# Nanobody substitutions against an Xcc1710-like domain-containing protein

The target is an Xcc1710-like domain-containing protein from a Gammaproteobacteria bacterium.

Target sequence: MKFTLESSSRVNLIRAYSAAEVRVGEQSVRRSCIVTADALITDWEPLSFAEFSAAHLEPLLALQPELVLLGTGPTQRFPSAALRSAFTARGVGLEAMDLGAACRTFNILVQEERRVAAALFFI

Starting nanobody, numbered sequentially along the chain: EVQLVESGGGLVQAGGSLRLFCAASGFTSSDDVDAWLRQAPGKRREWVALITDTGFRFYAKSVKDRFTISRDNAKNTVSLQMNSLKPEDTAIYFCAKYYAENGELADSWGQGTQVTVSS

Predicted structure:
Amino acid sequence: MKFTLESSSRVNLIRAYSAAEVRVGEQSVRRSCIVTADALITDWEPLSFAEFSAAHLEPLLALQPELVLLGTGPTQRFPSAALRSAFTARGVGLEAMDLGAACRTFNILVQEERRVAAALFFI
Amino acid sequence: EVQLVESGGGLVQAGGSLRLFCAASGFTSSDDVDAWLRQAPGKRREWVALITDTGFRFYAKSVKDRFTISRDNAKNTVSLQMNSLKPEDTAIYFCAKYYAENGELADSWGQGTQVTVSS
Repeated sequence: MKFTLESSSRVNLIRAYSAAEVRVGEQSVRRSCIVTADALITDWEPLSFAEFSAAHLEPLLALQPELVLLGTGPTQRFPSAALRSAFTARGVGLEAMDLGAACRTFNILVQEERRVAAALFFI
Repeated sequence: EVQLVESGGGLVQAGGSLRLFCAASGFTSSDDVDAWLRQAPGKRREWVALITDTGFRFYAKSVKDRFTISRDNAKNTVSLQMNSLKPEDTAIYFCAKYYAENGELADSWGQGTQVTVSS
């Protein structure tokens, strides 16, 4: 028997991903984005993980997450000490993983965690 | 689809240890995310632990440092080592596998195994 949390609400779930696209519900996103249970931000300034810095945190932190899943593209990459410190200073957890892992982990945690955000990069 | 079967549940005294196993059959992949969840009587299901395809492990705050999730790709099994058990850990424990099928995300769940921690 398959046991799946059924959402009849408007909770965002990631339905599919590829090297260049993430589908959130029925919306296709082909650039870096931020996803939470009730928000999808597609005008987020950093286009790649390499340019992501503490200057870009406001859109993430305004969503008041307890944990940020950082999807770093095709392979796992590690945020700088400065970036990790900025999250620690705000009491926000940060976990970096490849894009696919971030998408799958987000779906698990959004259904069980109240305030998780996925910050997703393709490159 | 993937079928999952949990084992290793039972009755244990507080402070004791137990190891749960999850065997997968059917199509599986090393890039899947595996998880353990639990449901206590009258409570919502909650996640307990997960392991990503890159080997990162995440734990619920209530079990961190007491539980360890592991994956053995050669045996197609996932395990949960539970140490320093408390009565609050009493629940039905489910393993779950999160995967992509034709670009679409999907999940499969086991039927659960009962863990009872007595004081």

All structures and effects on binding described here are computed predictions, not laboratory measurements.

## 1. A to P at position 100

Binder A100, in CDR3, only grazes target Y17. With proline there, predicted affinity is lower than for the starting design, which is retained. The variant has no reliable modelled placement, so its contacts are unknown. Proline restricts the backbone and removes an amide hydrogen, which may disturb the loop.

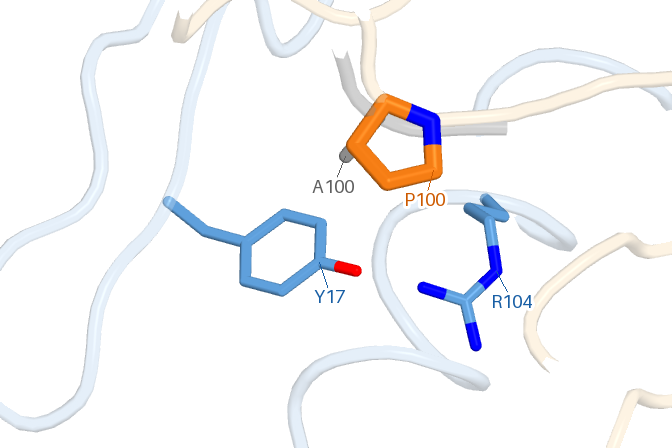
A to P at binder position 100, with the old side chain in gray, the new one in orange, and target Y17 and R104 in blue. Only one of the repeated predictions is pictured each time, with dashes for its possible hydrogen bonds; the discussion ignores those that don't recur across predictions.

## 2. L to Y at position 50 and Y to R at position 99

Binder L50, in CDR2, rests against target helix residues T105, I108 and L109, while Y99, in CDR3, brushes target K2 and R104. This variant comes out far behind in the prediction and is discarded. No dependable pose emerges. Tyrosine may crowd the largely nonpolar patch, and arginine may be repelled by the two basic target residues, but the effects cannot be separated.

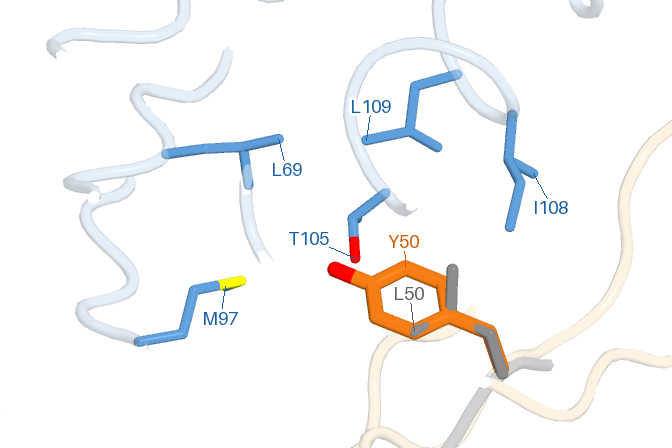
L to Y at binder position 50, with target L69, M97, T105, I108 and L109.

## 3. D to F at position 53 and D to K at position 107

In CDR2, binder D53 forms a salt bridge with target R104 and lies near the like-charged target D98. In CDR3, D107 hydrogen-bonds to target T4 and, through its backbone, to target K2. Together the substitutions are expected to hurt, so the starting design stays. The bound position is uncertain. Phenylalanine cannot replace the polar link to target R104, and lysine may sit poorly near target K2; either could contribute.

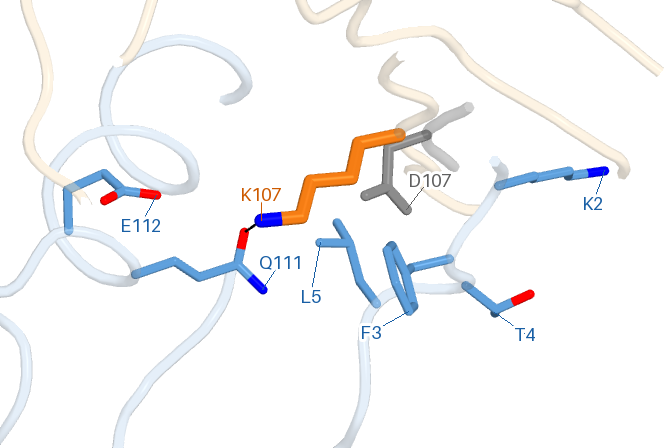
D to K at binder position 107, with target K2, F3, T4, L5, Q111 and E112.

## 4. F to Y at position 58

Binder F58, in CDR2, has no consistent contact with the target in the starting design. Predicted affinity is about the same with tyrosine, and the substitution is not adopted. Y58 lies against target L67 and L109. Either aromatic ring could probably make these contacts, leaving little for the hydroxyl to add.

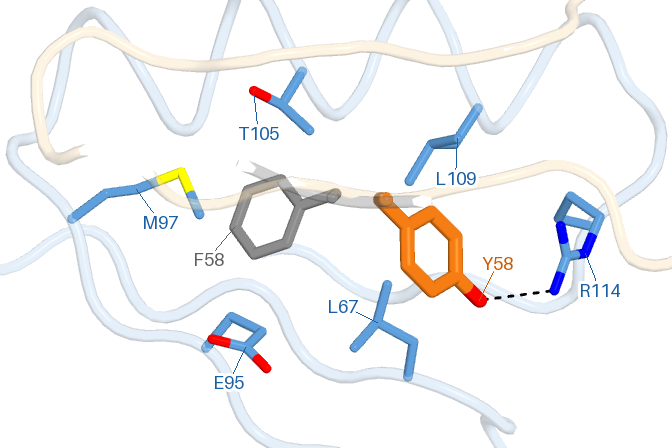
F to Y at binder position 58, with target residues including L67, L109 and R114.

## 5. L to F at position 105 and D to T at position 107

Binder L105, in CDR3, nestles among target R15, Y17, C103 and R104 and shares a backbone hydrogen bond with R15. Nearby, binder D107 bonds to target K2 and T4. The modelled interaction gets much weaker, and both substitutions are dropped. The variant cannot be placed with confidence. A rigid ring may not fit the leucine's site, although the change at position 107 could also be responsible.

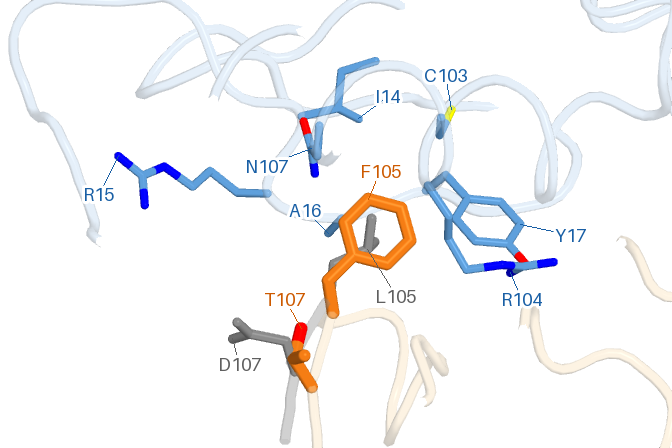
L to F at binder position 105 and D to T at position 107, with target residues including R15, Y17, C103 and R104.

## 6. F to Y at position 56

Binder F56, in CDR2, leans on target M97. Tyrosine comes out behind in the prediction, leaving the starting design in place. There is no trustworthy pose to explain this. One possibility is that the added hydroxyl becomes partly buried without a hydrogen-bond partner.

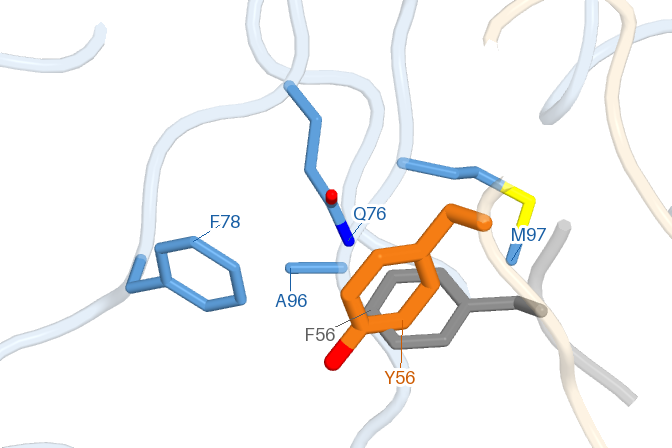
F to Y at binder position 56, with target Q76, F78, A96 and M97.

## 7. T to L at position 54 and E to I at position 104

Binder T54, in CDR2, makes marginal contact with target Q76 and D98, and binder E104, in CDR3, forms a salt bridge with target R23. Predicted affinity is far lower, and neither substitution is kept. The new contacts are unresolved. Isoleucine cannot form the salt bridge, a plausible cost, but leucine may also be ill suited to its polar neighbours.

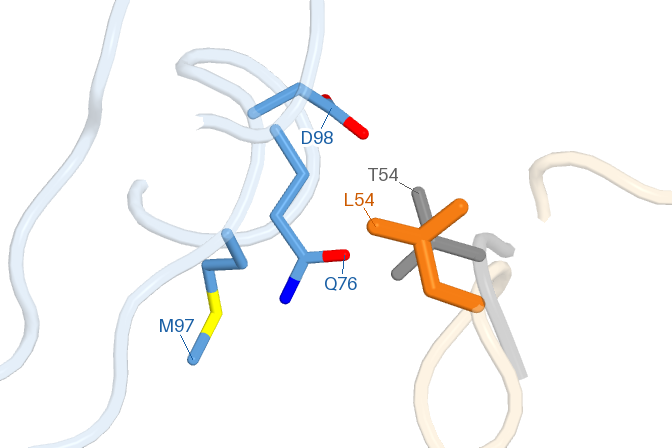
T to L at binder position 54, with target Q76, M97 and D98.

## 8. V to T at position 33

Binder V33, in CDR1, sits against target R104. The modelled interaction gets stronger with threonine, and this variant becomes the best design so far. T33 hydrogen-bonds to target R104. Threonine has nearly the shape of valine, so the gain probably comes from adding a polar group without demanding more room.

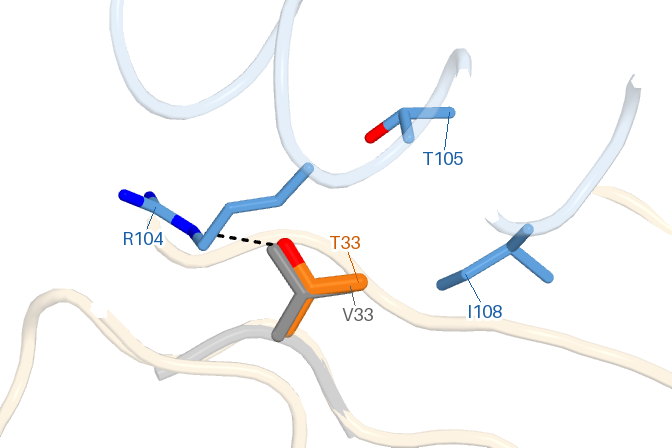
V to T at binder position 33, with target R104, T105 and I108.

## 9. D to S at position 31

Binder D31, in CDR1, hydrogen-bonds to target R104 through its backbone. Serine comes out level with the best design so far in the prediction, and D31 stays. S31 makes the same bond, which suggests that the backbone matters more here than the negative charge.

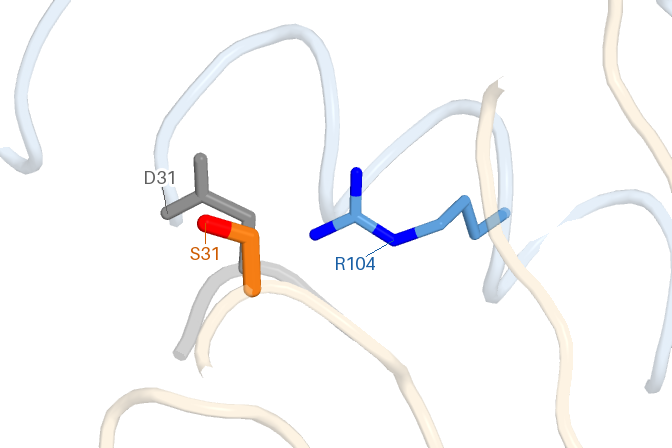
D to S at binder position 31, with target R104.

## 10. D to H at position 53 and G to Y at position 103

Binder D53 pairs with target R104 beside target D98, while G103, in CDR3, shares a backbone hydrogen bond with target Y17. The combination is expected to hurt badly and is not carried forward.

H53 hydrogen-bonds to target D98 but gives up the salt bridge. Y103 presses against target R15, A16 and Y17 without the backbone bond. Elsewhere, binder framework residue R44 loses its salt bridge with target E113, and binder L105 loses contact with target R104. These scattered losses suggest that added bulk at one or both positions shifts the nanobody.

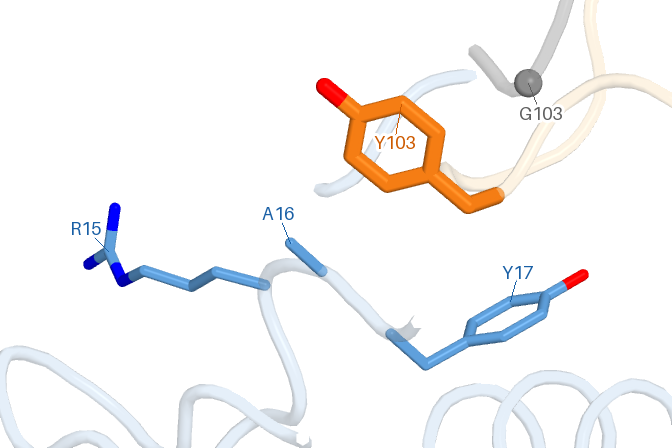
G to Y at binder position 103, with the old binder laid onto the new pose beside target R15, A16 and Y17.

## 11. F to W at position 56 and Y to F at position 99

In the best design so far, binder F56 only skims target E95, and binder Y99 lightly contacts target R104. Predicted affinity is higher, and both substitutions are carried forward alongside T33.

W56 lies against target L69, E95 and M97 and hydrogen-bonds to E95, while F99 remains at the edge of target R104. Tryptophan offers a broader ring and a differently placed donor than tyrosine, which may explain why the two fare differently at position 56. The contacts point to W56, but neither substitution is tested alone.

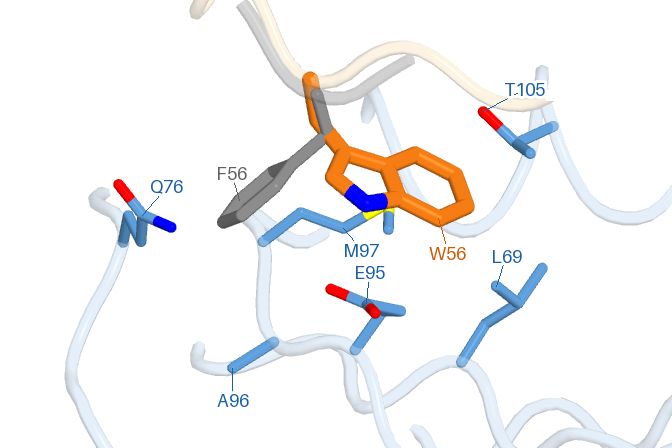
F to W at binder position 56, with target residues including L69, E95 and M97.

## 12. T to L at position 33 and F to L at position 58

Binder T33 hydrogen-bonds to target R104 and touches target I108, and binder F58 now rests on target L67, L109 and R114. The modelled interaction gets far weaker, so both old residues stay.

L33 contacts target R104, T105 and I108 but makes no hydrogen bond, and L58 has no lasting contact. Binder L50 also loses target L109, although binder L105 gains target C103. The missing hydroxyl and the missing aromatic ring are both plausible causes.

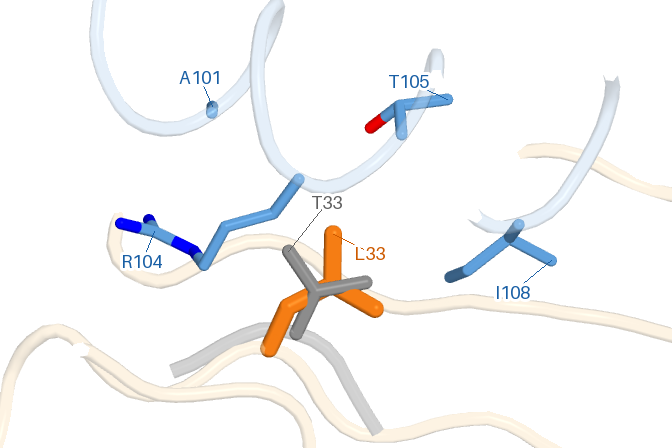
T to L at binder position 33, with target A101, R104, T105 and I108.

## 13. D to E at position 107

Binder D107 has no persistent target contact in the best design so far. Glutamate leaves predicted affinity essentially unchanged and is not adopted here. E107 touches target F3 and shares a backbone hydrogen bond with it. Binder F99 and E101 gain, respectively, a contact and a salt bridge with target K2, and binder W109 gains a backbone bond with target M1. These additions may count for little because chain ends are often flexible.

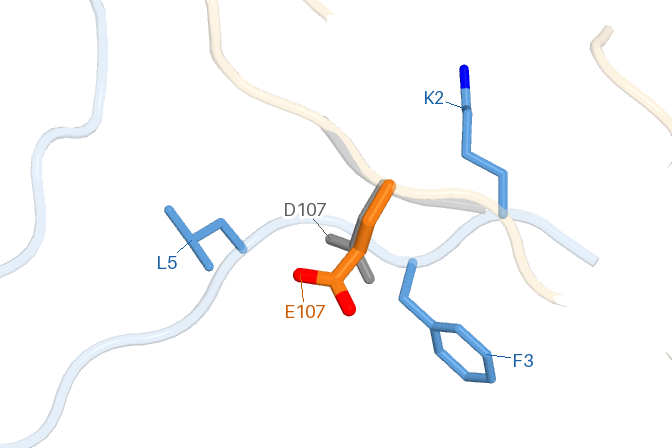
D to E at binder position 107, with target K2, F3 and L5.

## 14. T to W at position 33

Binder T33 faces the target helix, bonding to R104 and touching I108. Tryptophan comes out far behind in the prediction, and threonine is retained. No credible bound arrangement is found. The large ring probably cannot fit against the helix, in keeping with the poor result for the variant containing L33.

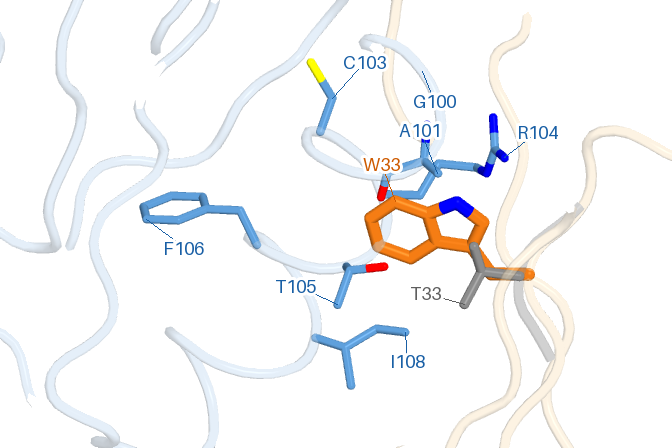
T to W at binder position 33, with the variant laid onto the earlier design's pose beside target residues including A101, R104, T105 and I108.

## 15. D to N at position 53

Binder D53 still forms its salt bridge with target R104 close to the negative target D98. The substitution is expected to help, and this variant becomes the best design so far. N53 gives up the salt bridge and hydrogen-bonds to target D98. A neutral amide of similar size likely turns a repulsive neighbour into a partner, outweighing the lost charge pair.

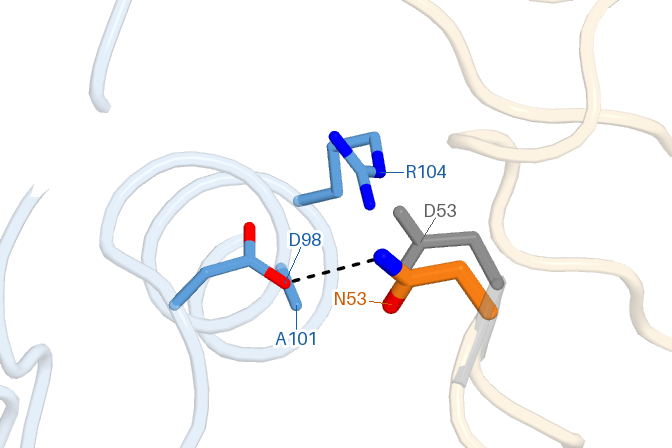
D to N at binder position 53, with target D98, A101 and R104.

## 16. D to S at position 32 and D to E at position 107

Binder D32, in CDR1, just reaches target R104, and binder D107 has no regular partner. The variant comes out ahead in the prediction, and both substitutions are kept.

S32 makes similarly faint contact with target R104, and E107 only brushes target M1 and Q111, so direct contacts do not explain the gain. Binder T33 acquires a hydrogen bond to target T105, perhaps through a small adjustment of CDR1. E107 alone makes little difference in an earlier background, but S32 is never tested alone, so the credit stays with the pair.

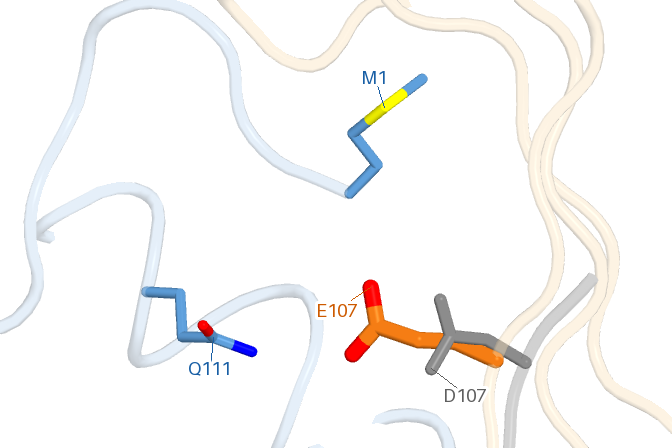
D to E at binder position 107, with target M1 and Q111.

## 17. S to L at position 32 and N to Y at position 53

Binder S32 grazes target R104, while binder N53 now hydrogen-bonds to both target D98 and R104. Predicted affinity is much lower, and the variant is discarded.

L32 remains peripheral. Y53 lies against target D98 and bonds to it, but the link to target R104 is gone. Binder T33 loses its bond to target T105, binder R44 approaches the like-charged target R10, and binder F99 gains contact with target K2. All three variants with a ring at position 53 fall behind, suggesting limited room, though each carries a second substitution.

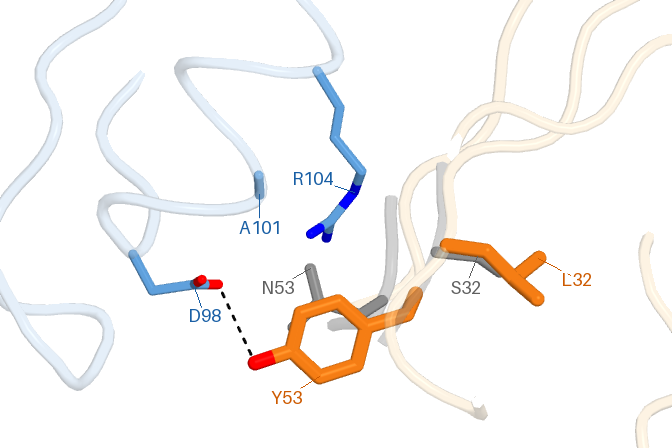
N to Y at binder position 53 and S to L at position 32, with target D98, A101 and R104.

## The resulting design

The best design overall is variant 16, which differs from the start by S32, T33, N53, W56, F99 and E107. Its predicted affinity is far higher than the starting design's, and its interface is modelled with confidence.

Final sequence: EVQLVESGGGLVQAGGSLRLFCAASGFTSSDSTDAWLRQAPGKRREWVALITNTGWRFYAKSVKDRFTISRDNAKNTVSLQMNSLKPEDTAIYFCAKYFAENGELAESWGQGTQVTVSS

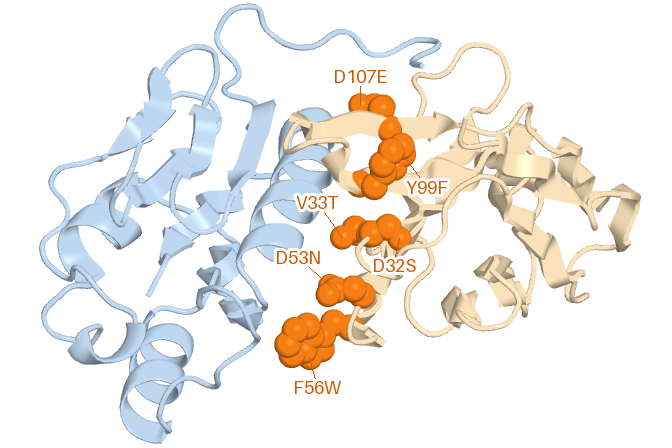
The whole final complex, with the target in pale blue, the binder in pale orange and the side chains that differ from the start as orange spheres.

## What this target wants from a binder

The predictions favor nonpolar cover for target I108 and L109, supplied by binder W47 and L50, with Y98 also on I108. Beside this patch they favor compact, neutral hydrogen-bonding side chains: threonine at binder position 33 for target T105, and asparagine at position 53 for target D98 and R104. Aromatic residues appear to suit positions 56 and 58, with tryptophan against target M97 at the first and phenylalanine or tyrosine at the second.

The favored design also preserves the backbone bonds from binder G103 and L105 to target Y17 and R15, along with the packing of that leucine and of binder A100. Salt bridges from binder E104 to target R23 and binder R44 to target E113 complete the interface. Extra contacts at the target's N-terminus bring no evident predicted gain.

The predictions disfavor tryptophan at binder position 33, tyrosine at 56 and proline at 100, and prefer asparagine to aspartate beside target D98. Less certainly, because the evidence comes from paired substitutions, they disfavor rings at positions 50, 53, 103 and 105, leucine at 33 or 58, and loss of the acidic side chain at 104.